# Shaping a nanobody against a DUF1330 protein

The nanobody covers a surface where helices lie beside strands on a DUF1330 domain-containing protein from Phycisphaerales. The helices offer charged, polar and aromatic side chains, while the strands are largely hydrophobic.

Target sequence: MTQSRFELLVGLHVTDQDVYATYRKMMMPILEKYKGSFTYDFAVDQNFTSGAEHPINRLFVITFPDEQGRSQFFNDPDYKQVREKWFNPAVAGATIISSWITT

Starting nanobody: QVQLAESGGGLVQPGGSLRLSCSASGGWNNLLDMGWYRQAPGKQRELVASIFVLDGGVTNYADSVKGRFTISRDNVEKRVYLEMNNLKPEDTAVYYCNADTILGDYWGQGTQVTVSS

A model of the two together, with the target as the first chain:
Amino acid sequence: MTQSRFELLVGLHVTDQDVYATYRKMMMPILEKYKGSFTYDFAVDQNFTSGAEHPINRLFVITFPDEQGRSQFFNDPDYKQVREKWFNPAVAGATIISSWITT
Amino acid sequence: QVQLAESGGGLVQPGGSLRLSCSASGGWNNLLDMGWYRQAPGKQRELVASIFVLDGGVTNYADSVKGRFTISRDNVEKRVYLEMNNLKPEDTAVYYCNADTILGDYWGQGTQVTVSS
Repeated sequence: MTQSRFELLVGLHVTDQDVYATYRKMMMPILEKYKGSFTYDFAVDQNFTSGAEHPINRLFVITFPDEQGRSQFFNDPDYKQVREKWFNPAVAGATIISSWITT
Repeated sequence: QVQLAESGGGLVQPGGSLRLSCSASGGWNNLLDMGWYRQAPGKQRELVASIFVLDGGVTNYADSVKGRFTISRDNVEKRVYLEMNNLKPEDTAVYYCNADTILGDYWGQGTQVTVSS
């Protein structure tokens, strides 16, 4: 059986590390509801070359079973409340670098 | 912040066609989905069609418009289109462009579509 995953590579400019840490704590149960997870998650020290219009100091891959799961997660009302309260105050910029399906 | 500009609404007879356009500026690189919702008088706003704006281009349609409406995107011009064919009086509504981003949802001002003989 081939298990496909839908994946997004995201670069962030995190400006409040403590508030962002709370965001991750509060969003994880919701992400797990949709069988999502982080497959890579890095602090980024330096941007030598970047297409983003902001610094990237956090870089991660977030994965879902399929695109529908990705859509359902981002549209979940509980997630939207967590994003507004904890993500938006902590993050000054966000860029989706790429998306793909892993088979 | 994403800013949305809609165009293409109007009055048509049953069986006619319209094309809606929505351009997005200021936030394309964190944009996940674009699409249209509609709201008829006395009804709740409902999804009409949406498209994932990155690779794959996965689309979703309301059952009531499948086969008649087509959503498409132009990532170079940062636009999304809704081709509406075989329009029916029940398609009469205000159509709102929507952009769902990592940072939040954004909405256009709406454009009126009226299907009447």

All structures and outcomes here are computed rather than measured, with effects on binding judged by scoring predicted interfaces. Numbering runs sequentially along each chain, without an antibody scheme. Residues or groups introduced by "target" belong to the target, and all others to the binder. Each mutant is built on and compared with the current lead, initially the starting nanobody.

## The helices and neighbouring strands

Q: Asp33 in CDR1 forms a salt bridge with target Arg70 but lies near negatively charged target Glu67. Leu103 in CDR3 rests on target Phe87 and Ala94, its backbone hydrogen-bonded to target Asn88. What does D33Y+L103R do?

A: It scores below the current lead. Tyr33 hydrogen-bonds to target Glu67 and Arg70, while Arg103 trades packing for hydrogen bonds to the backbone of target Asn88 and Val91. These bonds may not repay the loss of the salt bridge.

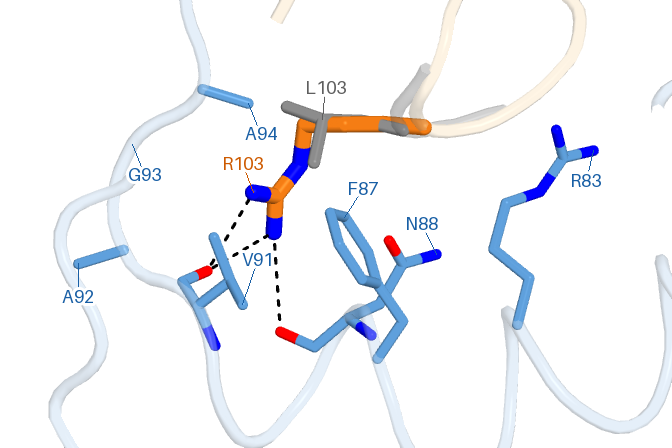
L103R near target Phe87, Asn88 and Val91, with the old side chain gray, the new one orange and target residues blue. The close-ups each come from a single predicted structure, whose polar contacts are dashed; the discussion ignores those that don't recur across predictions.

Q: D33H+F52M replaces the same aspartate along with Phe52 in CDR2, which lies against target Phe6, Glu67, Arg70 and Ser99. How does it compare?

A: The mutant is inferior by the score. His33 makes only a hydrogen bond to target Arg70, and Met52 retains just target Phe6 and Glu67. Weaker charge pairing and reduced packing could both contribute.

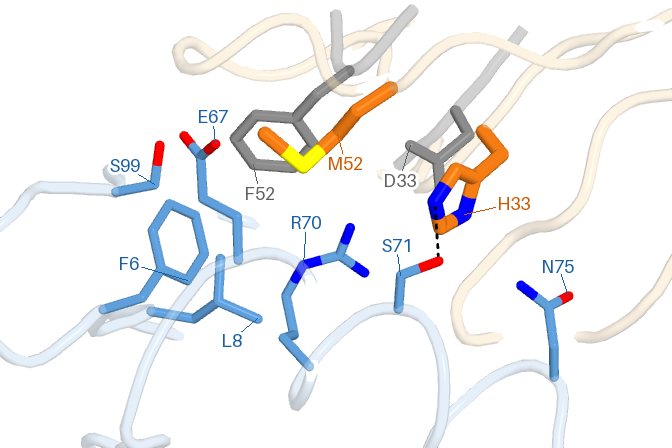
D33H+F52M beside target Phe6, Glu67 and Arg70.

Q: Leu32 nestles among target Arg70, Phe74 and Ile96, and Leu54 also touches that isoleucine. What follows from L32G+L54D?

A: The score falls far below the current lead's. Gly32 only grazes target Ile96, Asp54 meets target Ser98 and Ser99, and Asn29 loses its backbone hydrogen bond with target Ile96. Removing the leucines probably leaves a hydrophobic patch poorly covered.

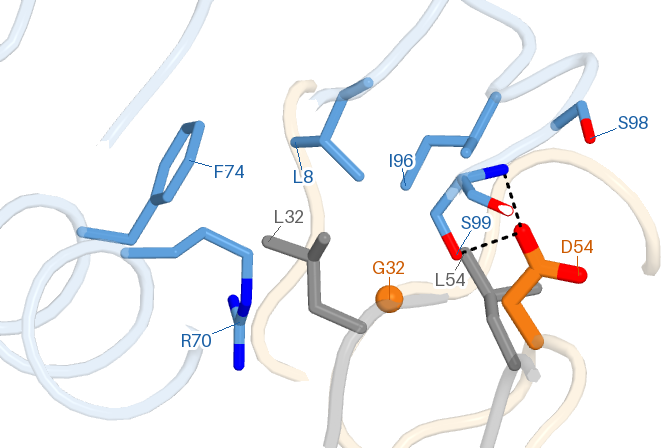
L32G+L54D around target Phe74, Ile96 and Ser99.

Q: What about D33T+L103W, which alters the partner of target Arg70 and the leucine on target Phe87 and Ala94?

A: It is far inferior by the score. No reliable binding arrangement is predicted, so contacts cannot show which change is responsible.

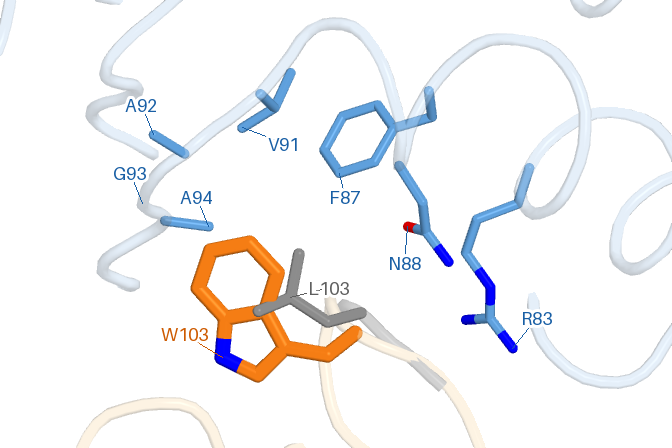
L103W overlaid on the earlier pose, near target Phe87 and Ala94.

Q: Asp105 in CDR3 forms a salt bridge with target Lys80, while Leu32 covers target Phe74 and Ile96. How does L32D+D105L fare?

A: This mutant scores far below the current lead, and its placement is uncertain. A charge on a hydrophobic patch and a missing salt bridge are both plausible costs.

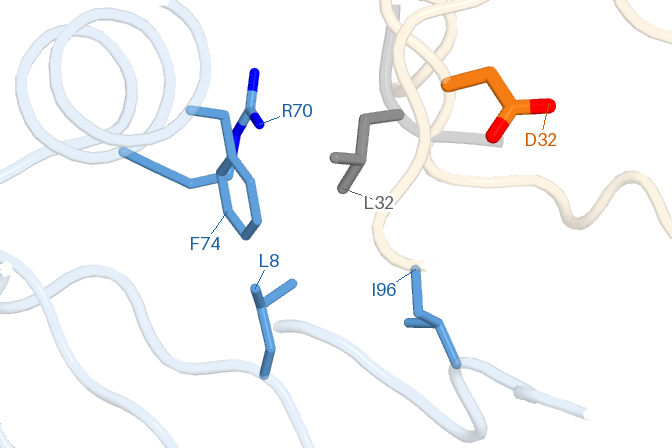
L32D among target Leu8, Arg70, Phe74 and Ile96.

Q: Leu54 touches target Ile96, and Ile102 lies on target Val10, Phe87, Ala94 and Ile96. Where does L54F+I102L land?

A: It scores above the starting design and becomes the current lead. Phe54 spreads across target Phe6, Leu8, Glu67, Arg70, Ile96 and Ser99. Leu102 reaches target Phe74 while leaving target Val10 and Phe87. Nearby, Phe52 shifts toward target Gln68 and Ser71, and Asp33 gains a hydrogen bond to that serine. A closer fit may explain the gain, though neither change is tested alone.

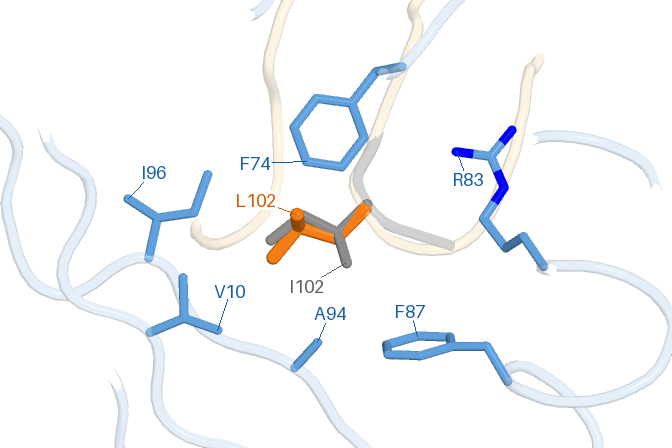
I102L among target Val10, Phe74, Phe87 and Ile96.

## Around the hydrophobic patch

Q: Phe52 now contacts target Glu67, Gln68 and Ser71, Leu103 covers target Phe87 and Ala94, and Gly104 brushes target Arg83. What does F52Q+L103P+G104N do?

A: By the score, it is far inferior. Gln52 hydrogen-bonds to the backbone of target Glu67 and Asn104 to target Asn88, but Pro103 misses target Ala94 and Leu32 leaves target Arg70. Adding proline while removing glycine may strain CDR3.

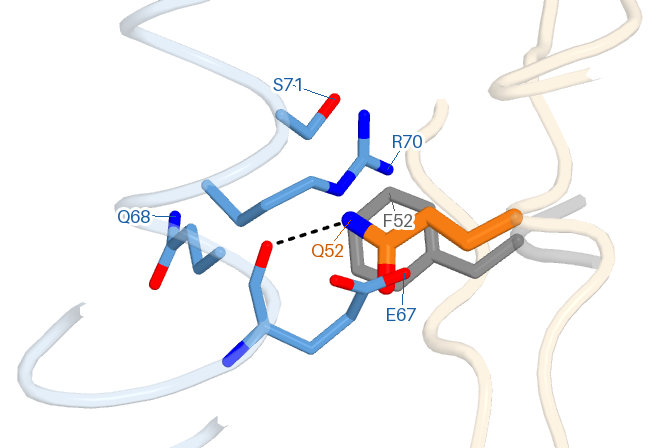
F52Q beside target Glu67, Gln68 and Ser71.

Q: Asn29 leans on target Thr95 and pairs backbone to backbone with target Ile96. How does N29S+F52Y, which also alters the ring beside target Gln68, compare?

A: It scores about level with the current lead and is not kept. Ser29 preserves both contacts, as suits a bond made through the backbone. Tyr52 still lies on target Glu67 and Ser71, suggesting that either ring fits.

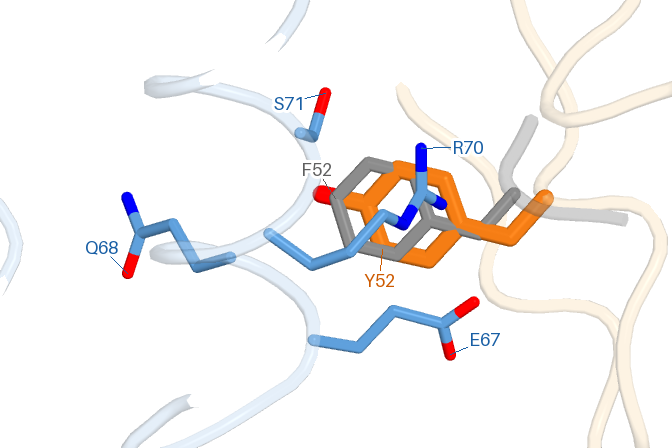
F52Y near target Glu67, Gln68 and Ser71.

Q: N29S+N30S+D100L repeats the change beside target Thr95. It also replaces Asn30, hydrogen-bonded to the backbone of target Ala94, and Asp100, salt-bridged to target Arg83. What is the result?

A: The mutant is superior by the score, and all three changes carry forward. Leu100 settles against target Phe74 and Ser29 holds its contacts, while Ser30 only skims the strand and Thr101 loses a backbone bond to target Arg83. The added hydrophobic packing may outweigh the polar losses.

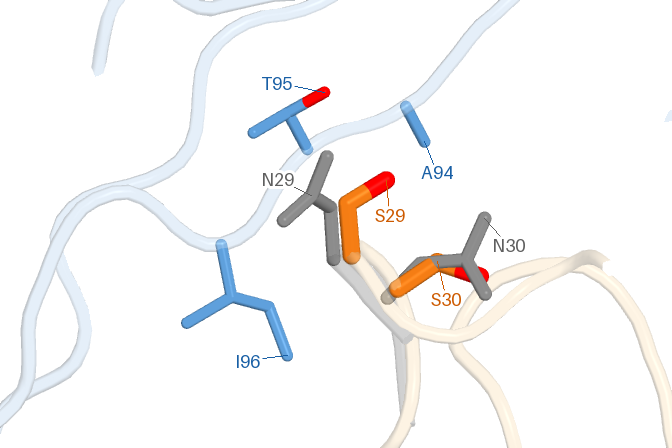
N29S+N30S along target Ala94, Thr95 and Ile96.

Q: In CDR2, Asp55 sits near the like charge of target Glu67, which Val58 scarcely reaches. How does D55R+V58I fare?

A: It scores above the current lead and takes its place. Ile58 packs against target Glu67, and framework Asn60 gains a hydrogen bond to target Gln68. Arg55 has no consistent partner, so any contribution from it probably comes from relieving repulsion.

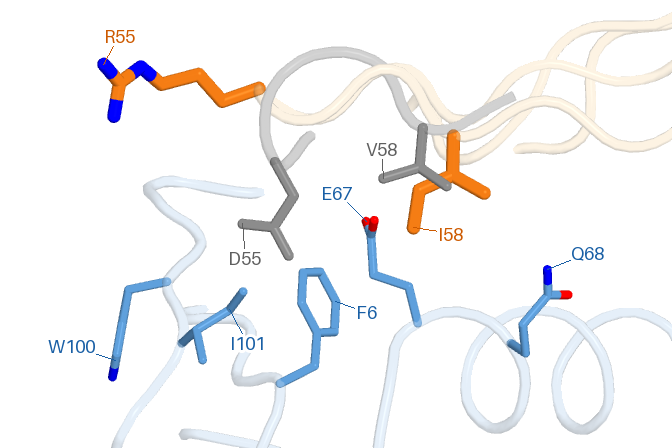
D55R+V58I near target Glu67 and Gln68.

## The charged helical surface

Q: Asp33 pairs with target Arg70 and Ser71, and Leu100 rests on target Phe74. What happens with D33L+L100F?

A: The result is far inferior by the score, with no dependable pose. Leucine cannot make the aspartate's polar bonds, and the larger Phe100 might crowd its neighbours, but both explanations remain guesses.

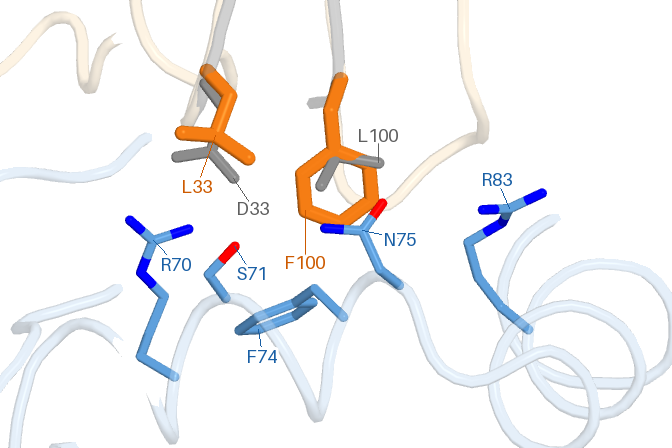
D33L+L100F overlaid on the earlier pose, near target Arg70, Ser71 and Phe74.

Q: Gly104 lightly touches target Arg83, and Asp105 pairs with target Lys80. What if G104D+D105S moves the negative charge along by one position?

A: It scores far below the current lead. Asp104 forms a salt bridge with target Arg83, but the one to target Lys80 disappears. Leu32 also loses target Arg70, and Asp33 loses target Ser71. The two bridges appear not to be interchangeable, although losing glycine's flexibility may matter too.

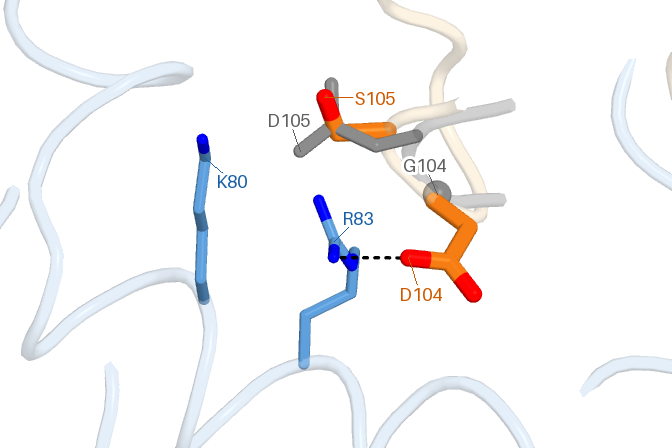
G104D+D105S beside target Lys80 and Arg83.

Q: Ser29 runs along target Thr95 and Ile96, Leu102 now contacts target Val10, Phe74, Ala94 and Ile96, and Asp105 holds target Lys80. How does S29G+L102E+D105M do?

A: Its score is far lower, and the prediction cannot place it with confidence. Burying glutamate among hydrophobic residues is likely costly, as is giving up the salt bridge.

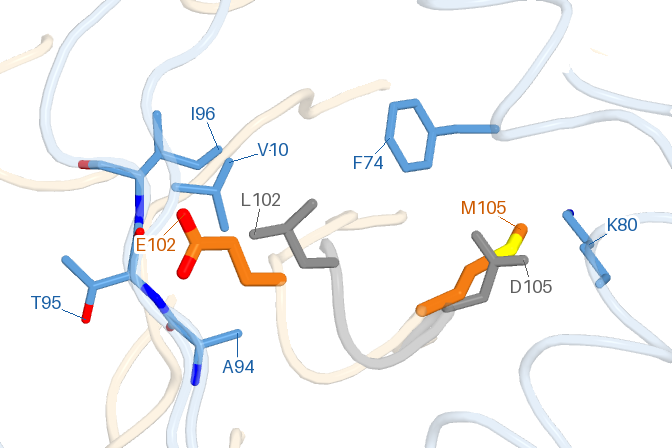
L102E+D105M overlaid on the earlier pose, near target Val10, Phe74 and Lys80.

## Where CDR2 meets helix and strand

Q: Phe54 spans target Phe6, Leu8, Glu67, Arg70, Ile96 and Ser99, while Leu103 lies on target Phe87 and Ala94. What does F54L+L103R do?

A: The score is essentially unchanged, and the current lead stays. Leu54 keeps only target Ile96 and Ser99, but Arg55 now reaches target Phe6, Ser99 and Trp100. Arg103 hydrogen-bonds with target Arg83, Asn88 and Val91. These new contacts may offset the lost packing.

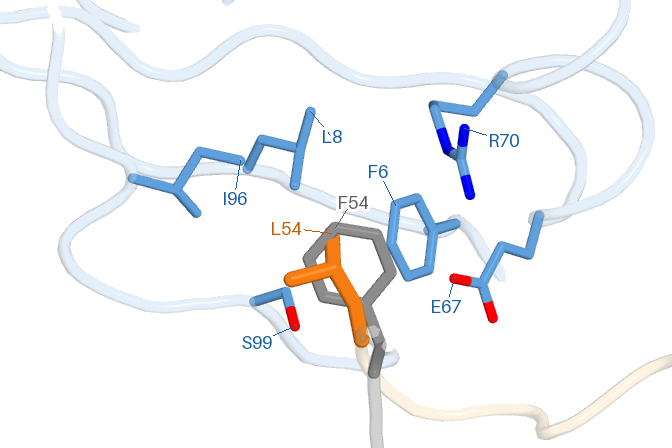
F54L among target Phe6, Leu8, Ile96 and Ser99.

Q: F54Y+D105K adds a hydroxyl to that same ring and reverses the charge facing target Lys80. Where does it land?

A: It lands far below the current lead in score. Tyr54 touches only target Ile96 and Ser99, Lys105 hydrogen-bonds to target Asn75, and both Asp33 and Phe52 lose target Ser71. Since Leu54 is tolerated with similarly reduced contacts, charge reversal is the likelier cause, though the hydroxyl may contribute.

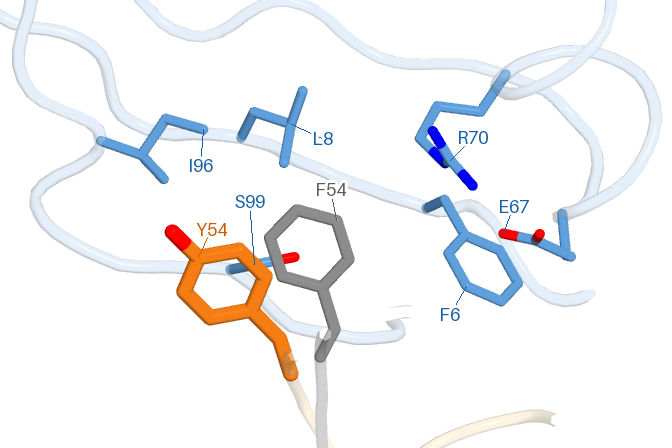
F54Y near target Phe6, Arg70, Ile96 and Ser99.

Q: Phe54 bridges helix and strands, Gly56 has no regular target partner, and Ile58 leans on target Glu67. What comes of F54S+G56S+I58T?

A: It scores on a par with the current lead and is not adopted. Ser54 and Ser56 both hydrogen-bond to target Glu67, while Thr58 just grazes target Gln68. Polar bonds can apparently stand in for aromatic packing here.

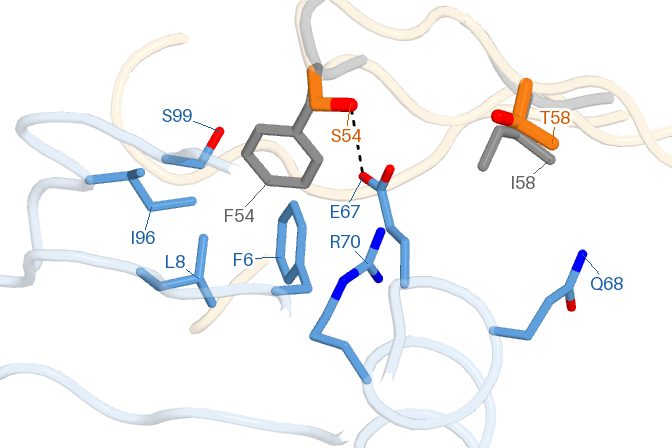
F54S+I58T around target Phe6, Glu67 and Gln68.

## CDR1 and the adjoining strand

Q: Leu31 makes glancing contact with target Ile96, and Leu102 sits among target Val10, Phe74, Ala94 and Ile96. How does L31R+L102I compare?

A: It is far inferior by the score and yields no trustworthy pose. Ile102 is accommodated in the starting design, which casts suspicion on Arg31, but isoleucine may also fit the altered CDR3 less well.

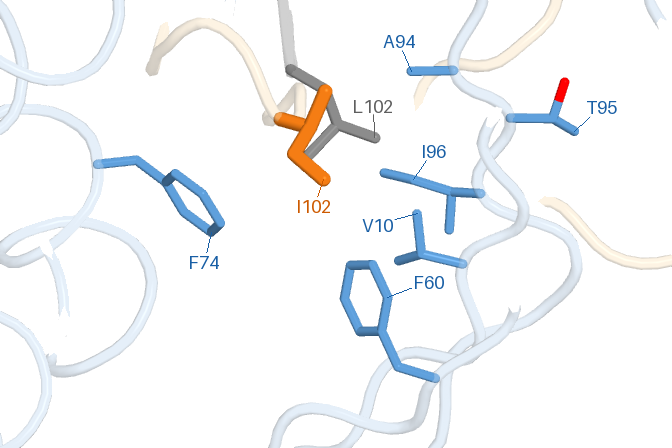
L102I among target Val10, Phe74, Ala94 and Ile96.

Q: Ser29 shares a backbone hydrogen bond with target Ile96, and Asp33 engages target Arg70 and Ser71. What does S29P+D33G do?

A: The mutant scores far below the current lead. The binder shifts, neither new residue keeps a stable contact, and Leu32 leaves target Arg70 and Phe74. Proline lacks a backbone NH and glycine cannot form a salt bridge, so both attachments probably fail together.

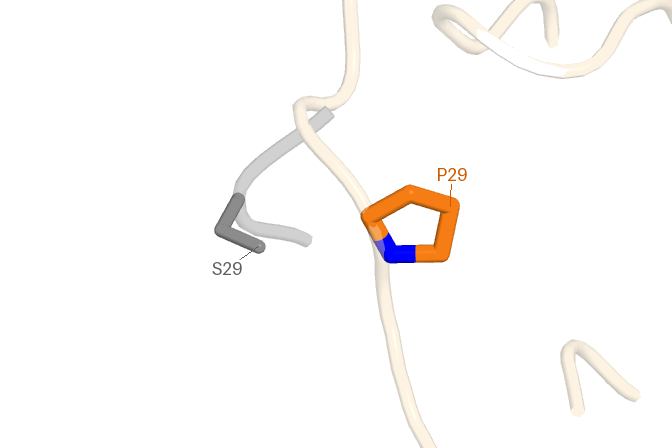
S29P, with the earlier binder overlaid on the new pose and no target residue close enough to draw.

## The whole interface

The best design combines L54F+I102L, N29S+N30S+D100L and D55R+V58I. It scores far above the start and has a confidently predicted interface.

Final nanobody: QVQLAESGGGLVQPGGSLRLSCSASGGWSSLLDMGWYRQAPGKQRELVASIFVFRGGITNYADSVKGRFTISRDNVEKRVYLEMNNLKPEDTAVYYCNALTLLGDYWGQGTQVTVSS

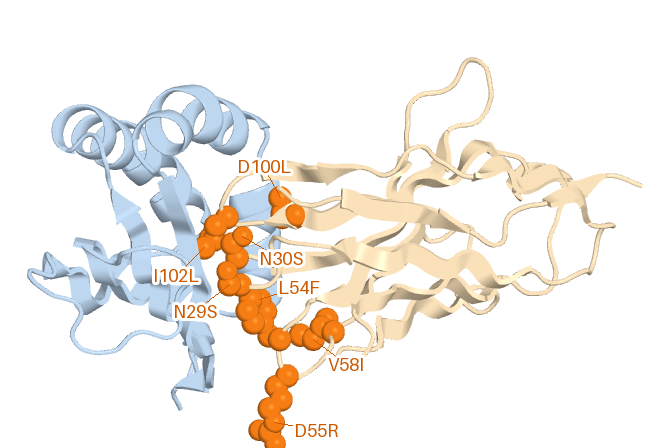
The final complex, with the target pale blue, the binder pale orange and side chains that differ from the start as orange spheres.

The predictions favor hydrophobic side chains over the patch formed by target Val10, Phe74, Ala94 and Ile96, supplied here by Leu32, Leu100 and Leu102. Around it, they favor Asp33 facing target Arg70, Asp105 facing target Lys80, and a residue at binder position 29 whose backbone can pair with target Ile96. Every mutant replacing either aspartate scores lower, although changes always come in groups, so individual roles are inferred.

There is more freedom elsewhere on the binder. Position 52 accepts phenylalanine or tyrosine. With suitable accompanying changes, position 54 accepts phenylalanine, leucine or serine, position 58 isoleucine or threonine, and position 103 leucine or arginine. The predictions argue against charges on the hydrophobic patch, an acidic residue 55 beside target Glu67, proline at binder positions 29 and 103, and trading either remaining salt bridge for hydrogen bonds.